# Single-residue replacements in a nanobody against a putative albicidin resistance protein

The starting design is a 112-residue nanobody (VHH) modelled against a helical surface of a putative albicidin resistance protein from Gammaproteobacteria. All structures and outcomes described here are computed, not measured.

Target sequence, possibly a single domain: MPPSRRWLNRPASRPAIIAYITEAFAESKLAIWARYLDEEEMAFTRQHYFDRLQEWPALVAKLHQACREGVAPDSASGQALARAWLELFQSYAGTRPQTLQKFRRAMEQEPHLMKGTWMTPAVLSWLQQATGSLMRQAQGPAAG

Starting nanobody: EVQLVESGGGLVQAGGSLRLSCVASGITLSNSVTAWYRQPPGNERDWVATIYRGSTQYADSVKGRFTVSRDNAKNTLYLQMNSLEPEDTATYYCWDSRAFIWGQGTLVTVSS

Computed backbone of the complex, before any changes:
């Protein structure tokens, strides 16, 4: 059987508490996304949003560290972080460019989507530069 | 070294069928978001289909005609294309989110 949300019932620990808080905001995020996504897009996101949710705190911590240490967004390590971020994002957003654009628009219009993420404006700006550089170099699908 | 190699393209008359394959080496596709894209001659690359953990999504222009699938034992992504139309003429590429690379592409030409 695939893993379930039973880990939400484990005794409190710092990683489990962080994951629980992130999931506690999940329904409000899904409600916001429903105003931007069509029915098929929303079904994909709702089905997969929780699959890798517990991986986000570690990735966000690495993004903060890279930003604090002045890692260049276009460096090898910066690009590796950008790829990791895109991989997690696409696991619930898919790869359709128009869908990715809807997610980007929602993030710009809906400040409540940032609740529980621990992202700062500095980290977001760094990430935008890193993902932009990645897309220019690889001719990959639009990440939105 | 990670590679994606597409194959199965060719010339086909409208209404015909083709099956494209994308064989991965150096990486395992089984838990990646993988996708097919196509680039019509002189145009930008367009998204065609995505597969992730048994969920699939399709561009409106191919729904009902194309089916994406993956054979994890063969580390291969497939695109079954039925009821082909001249507008499906393009170079088809596979893409993998973890590897973040494209294959060389395989040309599909649909004649009327």
């Amino acid at each position: 059987m695939p893993p379930s949300r039973r880990w939400l019932n484990r005794p409190a620990s710092r990683p489990a508490i962080i994951a629980y808080i992130t999931e506690a905001f999940a329904e409000s995020k899904l409600a916001i996304w429903a105003r931007y996504l069509d029915e098929e897009e929303m079904a994909f996101t709702r089905q997969h949003y929780f699959d890798r949710l517990q991986e986000w705190p570690a990735l966000v911590a690495k993004l903060h560290q890279a930003c604090r240490e002045g890692v260049a967004p276009d460096s090898a390590s910066g690009q590796a972080l950008a790829r990791a971020w895109l991989e997690l994002f696409q696991s619930y957003a898919g790869t359709r460019p128009q869908t990715l654009q809807k997610f980007r628009r929602a993030m710009e219009q809906e400040p409540h989507l940032m609740k529980g993420t621990w992202m700062t404006p500095a980290v977001l700006s760094w990430l935008q530069q890193a993902t932009g550089s990645l897309m220019r170099q690889a001719q990959g699908p639009a990440a939105g | 070294e990670v590679q994606l190699v597409e194959s199965g393209g060719g010339l086909v008359q409208a209404g015909g069928s083709l099956r494209l394959s994308c064989v991965a080496s150096g990486i395992t596709l089984s838990n990646s978001v993988t996708a097919w894209y196509r680039q019509p001659p002189g145009n930008e690359r367009d998204w065609v289909a995505t597969i992730y953990r048994g969920s699939t999504q399709y561009a409106d222009s191919v729904k009902g005609r194309f089916t994406v699938s993956r054979d994890n034992a063969k580390n291969t992504l497939y695109l079954q294309m039925n009821s082909l139309e001249p507008e499906d003429t393009a170079t088809y590429y596979c893409w993998d989110s973890r590897a973040f690379i494209w294959g060389q592409g395989t040309l599909v030409t649909v004649s009327s």

Residues are numbered sequentially along each chain, without an antibody numbering scheme. The binder's CDR2 lies against target Phe44, Gln47, His48 and Asp51, while its CDR3 meets a stretch running from target Arg83 to Gln90 and reaches Leu134, Met135 and Ala138. Binder framework residues Tyr37 and Trp47 hydrogen-bond to Thr95 in a target loop. Each mutant is made from, and compared with, the best design so far, called the incumbent.

## 1. S55I

Binder Ser55, in CDR2, rests against target Phe44 and His48 and hydrogen-bonds to Gln47 and His48. Predicted binding strength for S55I is far lower than for the incumbent.

The mutant has no reliable pose. Isoleucine removes the hydroxyl and adds branched bulk, either of which could upset a close polar contact.

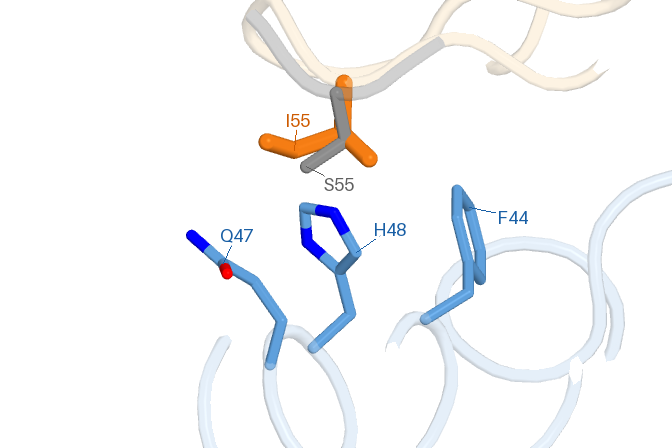
S55I with target Phe44, Gln47 and His48, the old side chain in gray, the new one in orange and target residues in blue. Dashes in these pictures mark polar contacts in a single prediction; the description keeps to bonds found in a majority of the models.

## 2. R98M

Binder Arg98, in CDR3, lies against target Glu87. With R98M, the complex is predicted to form much less readily.

The binder's placement becomes uncertain. Methionine is long and flexible like arginine but uncharged, which suggests that a positive charge matters beside the glutamate.

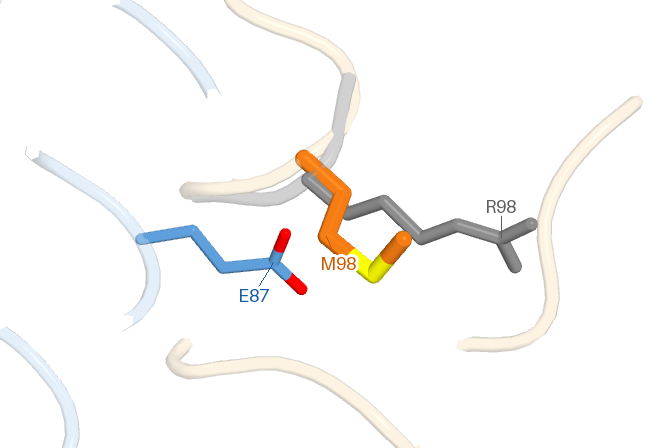
R98M laid onto the incumbent's pose, with target Glu87.

## 3. T50S

Binder Thr50, in CDR2, hydrogen-bonds to target Thr95. T50S is expected to weaken binding greatly.

No dependable arrangement emerges, although serine keeps a hydroxyl. The missing methyl group may help to fill the space beside the target loop or to orient the hydroxyl toward it.

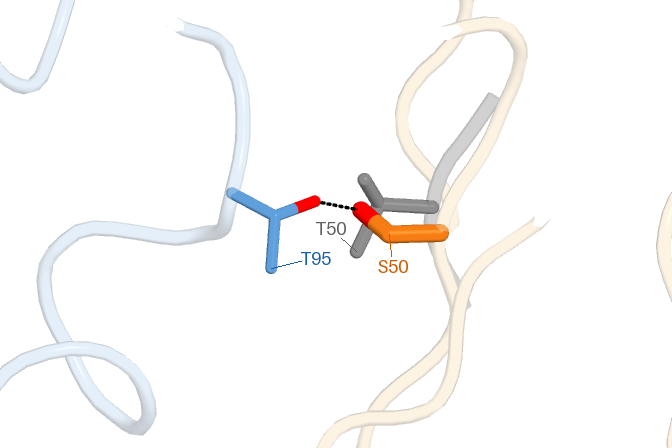
T50S beside target Thr95.

## 4. S55Q

This mutant puts glutamine at binder Ser55, the hydrogen-bonding partner of target Gln47 and His48. Relative to the incumbent, the computed outcome for S55Q is a large loss.

The complex is left poorly defined. Glutamine can form hydrogen bonds, but its amide probably reaches too far to reproduce those of serine.

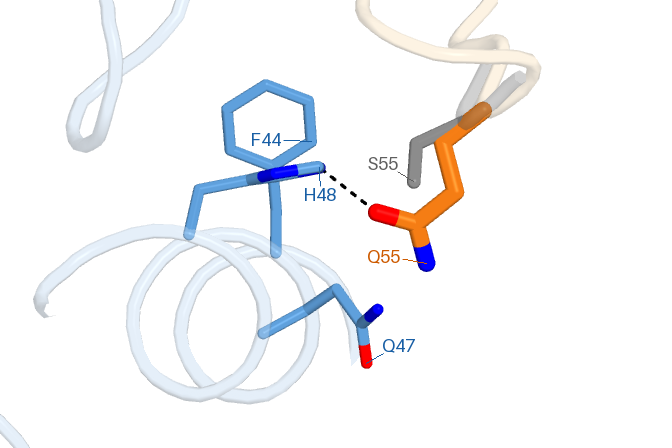
S55Q with target Phe44, Gln47 and His48.

## 5. T50Y

Tyrosine takes the place of binder Thr50 and its hydrogen bond to target Thr95. With T50Y in place, the modelled binder falls far short of the incumbent.

There is no trustworthy pose to inspect. Serine and tyrosine both retain a hydroxyl, so the position seems to depend on threonine's particular size and shape.

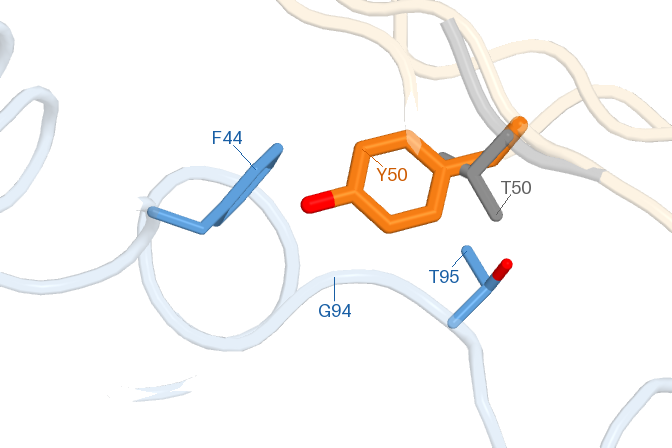
T50Y superimposed on the incumbent's pose, with target Phe44, Gly94 and Thr95.

## 6. F100M

Binder Phe100, in CDR3, nestles among target Arg83, Leu86, Leu134, Met135 and Ala138. Predicted binding under F100M is severely impaired.

The mutant does not settle convincingly on the target. Methionine is also hydrophobic, but a flexible chain probably fills this largely nonpolar patch less well than a broad, rigid ring.

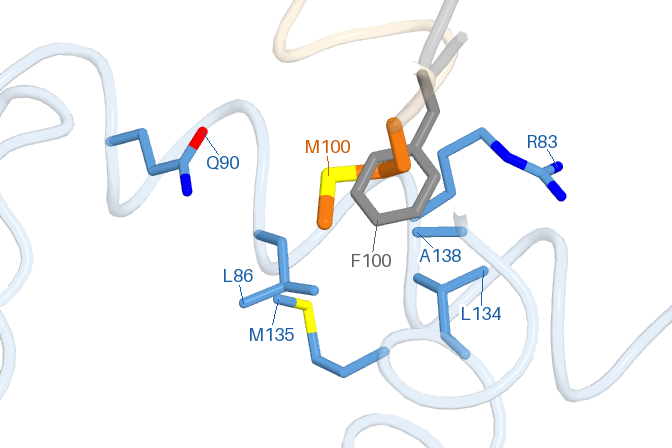
F100M among target Arg83, Leu86, Gln90, Leu134, Met135 and Ala138.

## 7. S55A

Alanine removes only the hydroxyl of binder Ser55, which sits against target Phe44, Gln47 and His48. Computed binding strength for S55A lies far below that of the incumbent.

The pose is again unresolved. Since alanine adds no bulk, crowding cannot explain every loss at this position, and the hydroxyl itself appears to be needed.

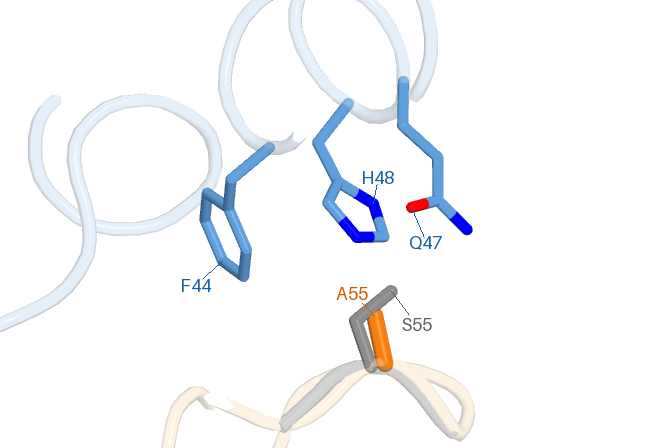
S55A with target Phe44, Gln47 and His48.

## 8. S97R

Binder Ser97, in CDR3, only grazes target Glu87 and Gln90. If the binder undergoes S97R, its complex is expected to form far less readily.

No credible placement results. Although arginine could in principle pair with Glu87, there may be too little room for it between CDR3 and the target helix.

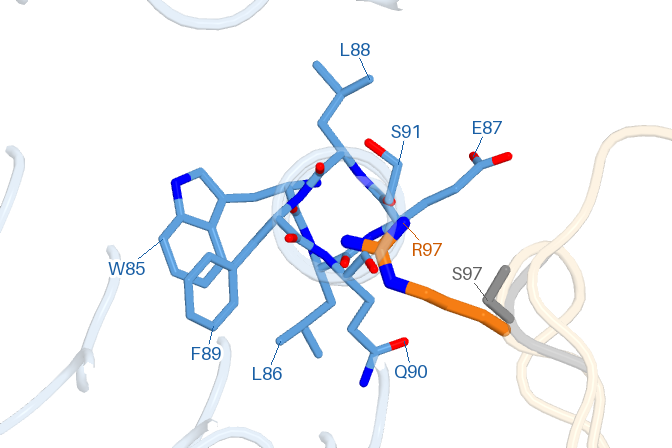
S97R laid onto the incumbent's pose, with the target stretch from Trp85 to Ser91.

## 9. S97G

Glycine removes the side chain of binder Ser97, which lightly touches target Glu87 and Gln90. S97G is expected to improve binding, and the mutant becomes the incumbent.

Gly97 makes the same faint contacts, while binder Val33 now packs against target Gln90. These small changes do not clearly explain the gain. Less bulk or greater backbone freedom may let CDR3 settle better, which would also fit the loss with arginine.

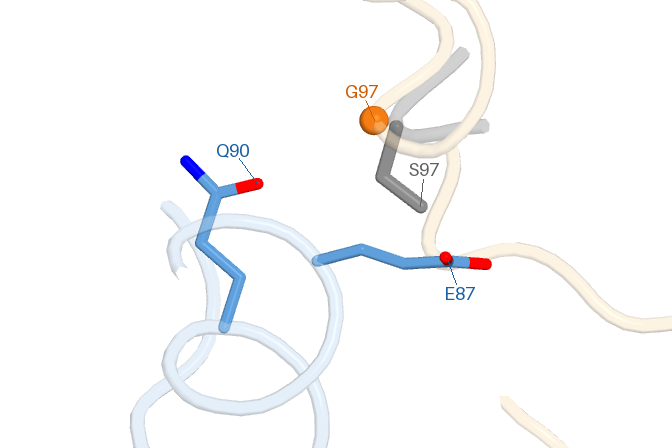
S97G beside target Glu87 and Gln90.

## 10. V33I

In the incumbent, which carries S97G, binder Val33 of CDR1 leans on target Gln90. The predicted outcome for V33I is a gain, and this replacement is also carried forward.

Ile33 keeps the Gln90 contact and extends to target Gly94 and Thr95. Its extra carbon probably fills space against the loop while preserving valine's branched, nonpolar character. Elsewhere, binder Asp60 gains a salt bridge to target Arg96, and binder Phe100 loses touch with target Met135.

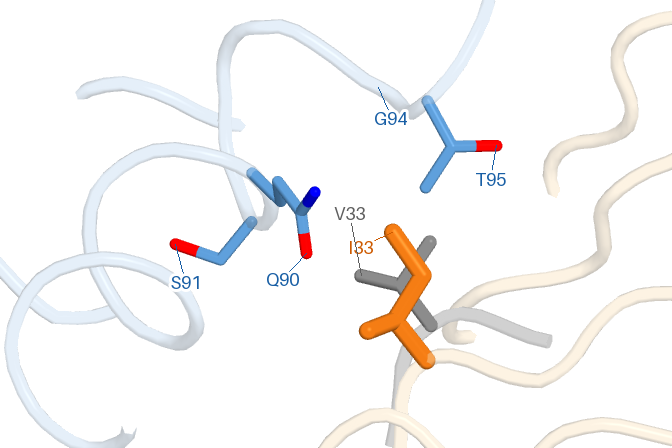
V33I with target Gln90, Ser91, Gly94 and Thr95.

## 11. R98Y

Binder Arg98 now forms a salt bridge with target Glu87, while lying near the like charge of target Arg52. With R98Y in place, the binder is predicted to underperform the incumbent by a wide margin.

Its position on the target cannot be established. Tyrosine, like methionine, removes the charge, so the attraction to Glu87 seems to outweigh any repulsion from Arg52.

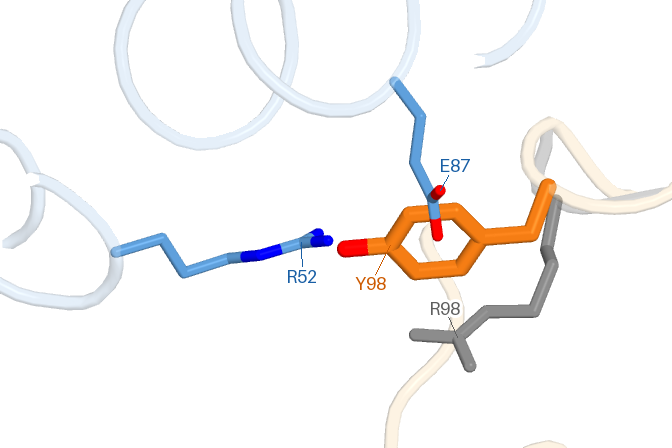
R98Y superimposed on the incumbent's pose, with target Arg52 and Glu87.

## 12. S55Q

Glutamine is now introduced alongside S97G and V33I, in an incumbent whose Ser55 still hydrogen-bonds to target Gln47 and His48. Modelled binding under S55Q is greatly impaired.

As before, no reliable pose is found. The gains in CDR1 and CDR3 apparently do not make the short polar contact in CDR2 dispensable.

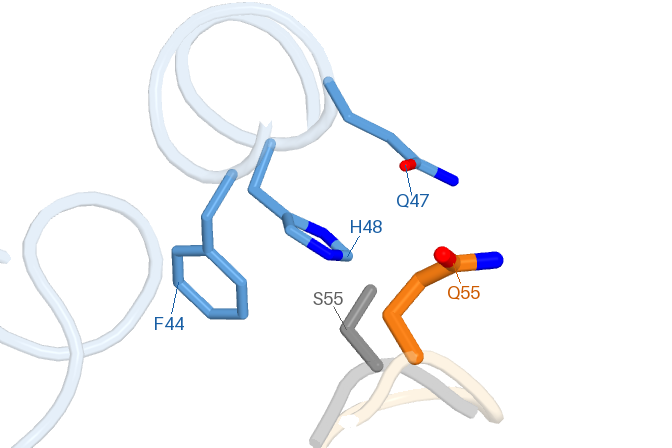
S55Q in the updated binder, with target Phe44, Gln47 and His48.

## 13. S55W

Tryptophan puts a large ring system where binder Ser55 meets target Phe44, Gln47 and His48. Predicted binding strength for S55W is much lower than for the incumbent.

Trp55 packs against all of these residues and target Ala43, but the serine's hydrogen bonds are gone. Binder Gln57 also loses a hydrogen bond to the target Thr95 backbone, and binder Trp102 leaves target Ala138, although binder Phe100 regains Met135. Broader packing seems a poor exchange for well-placed polar contacts.

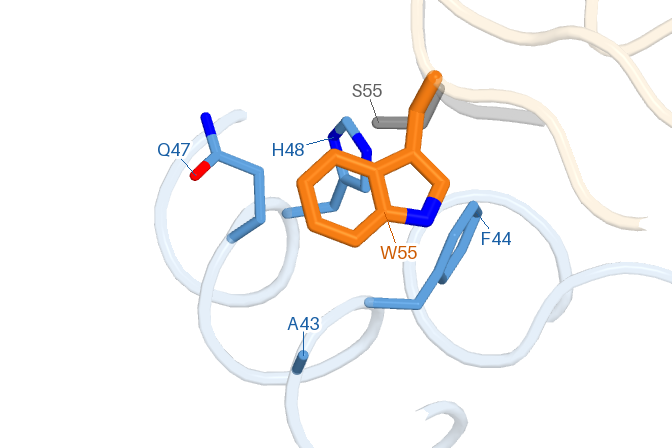
S55W against target Ala43, Phe44, Gln47 and His48.

## 14. Q57P

Binder Gln57, in CDR2, touches target Phe44 and hydrogen-bonds to the backbone of target Thr95. With Q57P, the complex is predicted to form more readily, and the mutant becomes the incumbent.

Pro57 keeps the Phe44 contact but gives up the hydrogen bond. Binder Tyr37 regains its own bond to the Thr95 backbone, and binder Phe100 returns to target Met135. Binder Asp60 trades its salt bridge with target Arg96 for proximity to the like-charged Glu40, while binder Lys63 is no longer close to Arg96 and binder Trp102 loses Ala138.

These mixed changes offer no single explanation. Proline may stiffen CDR2 in a suitable shape while presenting a nonpolar ring to Phe44.

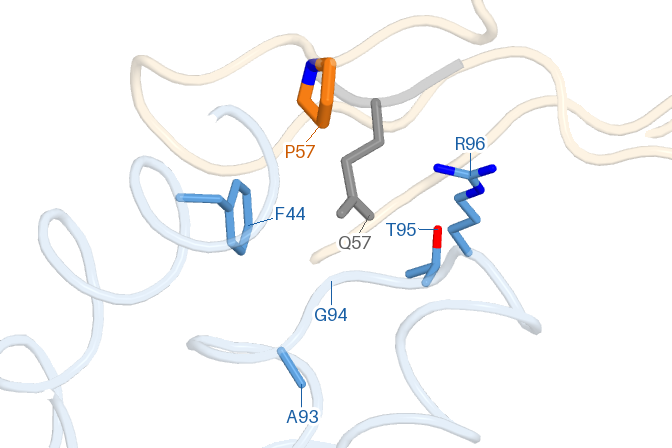
Q57P with target Phe44 and the stretch from Ala93 to Arg96.

## 15. Y52Q

Binder Tyr52, in CDR2, packs against target Phe44, His48 and Ser91. Y52Q is expected to weaken binding sharply.

The mutant lacks a well-defined pose. Glutamine offers polarity but no aromatic face, and probably cannot span the two target helices as the tyrosine ring does.

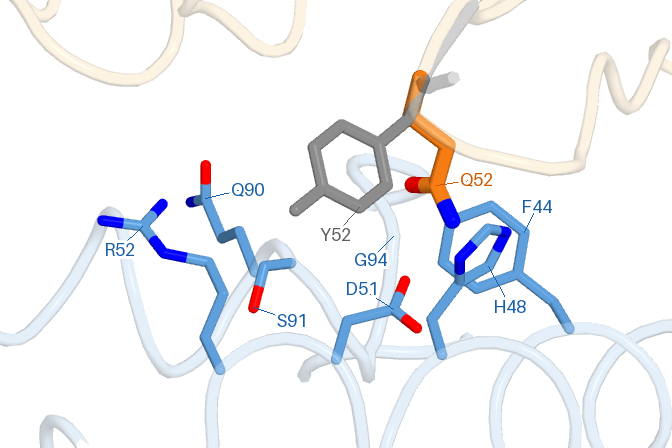
Y52Q laid onto the incumbent's pose, with surrounding target residues including Phe44, His48 and Ser91.

## 16. R53W

Binder Arg53, also in CDR2, lies against target Asp51 and forms a salt bridge with it. Against the incumbent, the computed outcome for R53W is a loss.

Trp53 makes no persistent contact with the target, so the charge pair disappears with nothing in its place. The penalty is milder than those at neighbouring positions 52 and 55, suggesting a supporting role for this salt bridge.

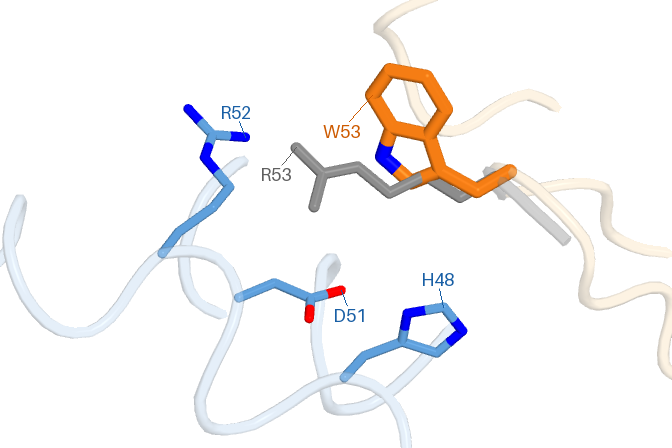
R53W near target His48, Asp51 and Arg52.

## 17. I33E

Binder Ile33 fits against target Gln90, Gly94 and Thr95. With I33E in place, the modelled binder falls well behind the incumbent, by a large margin.

No convincing complex is obtained. Glutamate would probably bury a charge without a partner, in a spot that accommodates nonpolar valine and favors isoleucine.

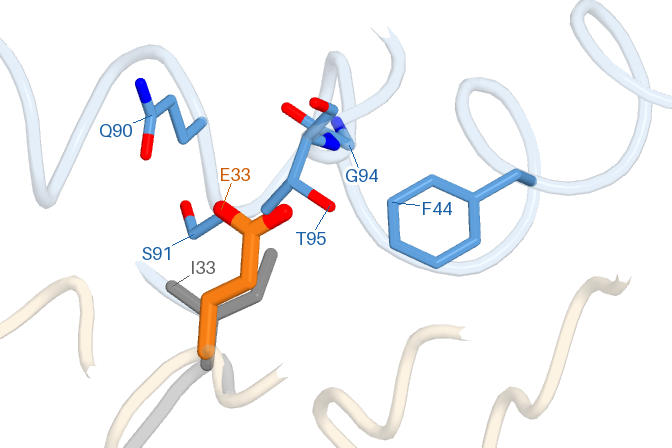
I33E superimposed on the incumbent's pose, with target Phe44, Gln90, Ser91, Gly94 and Thr95.

## 18. S55F

Phenylalanine replaces binder Ser55, next to target Phe44 and within hydrogen-bonding reach of Gln47 and His48. Predicted binding under S55F is heavily impaired.

The pose is too uncertain to show any ring stacking. Small, branched, amide and aromatic replacements have all fared badly here, which points to a need for a hydroxyl held close to the backbone.

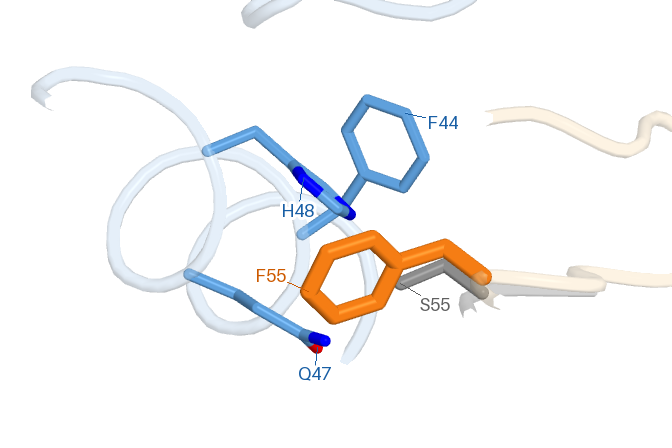
S55F laid onto the incumbent's pose, with target Phe44, Gln47 and His48.

## The final design and what the target favors

The best design overall carries V33I/Q57P/S97G. It has a confidently modelled interface and is predicted to bind far better than the starting nanobody.

Final sequence: EVQLVESGGGLVQAGGSLRLSCVASGITLSNSITAWYRQPPGNERDWVATIYRGSTPYADSVKGRFTVSRDNAKNTLYLQMNSLEPEDTATYYCWDGRAFIWGQGTLVTVSS

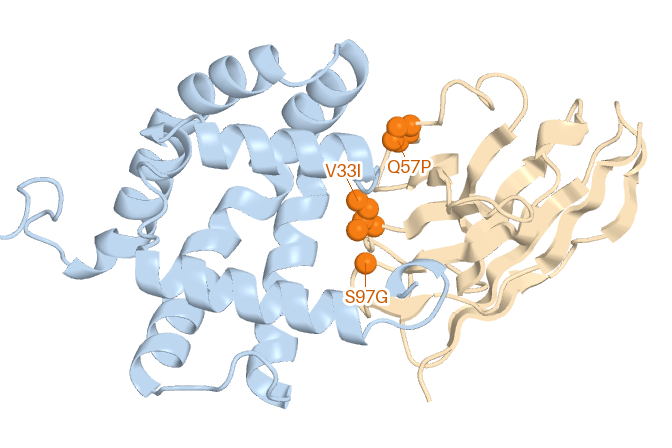
The final complex, with the target in pale blue, the binder in pale orange and the positions of V33I/Q57P/S97G as orange spheres.

Along the target helix bearing Phe44, Gln47, His48 and Asp51, the predictions favor a binder with serine at 55 for short-range hydrogen bonds, an aromatic tyrosine at 52, arginine at 53 for the salt bridge, and proline over glutamine at 57. Against the target's Gly94 and Thr95 loop, they favor closely fitting branched side chains, with threonine at 50 and isoleucine at 33. Binder Tyr37 and Trp47 also hydrogen-bond to this loop, though neither is varied here.

In CDR3, the predictions favor a positive charge at 98 opposite target Glu87, a phenylalanine ring at 100 against Leu86, Leu134 and Met135, and glycine at 97. They disfavor bulk at 50, 55 and 97, a negative charge at 33, and loss of the rings at 52 and 100 or of the charges at 53 and 98. Even the modest trims T50S and S55A are predicted to be costly. The computed gains come from compact replacements at lightly engaged positions, with these central contacts left intact.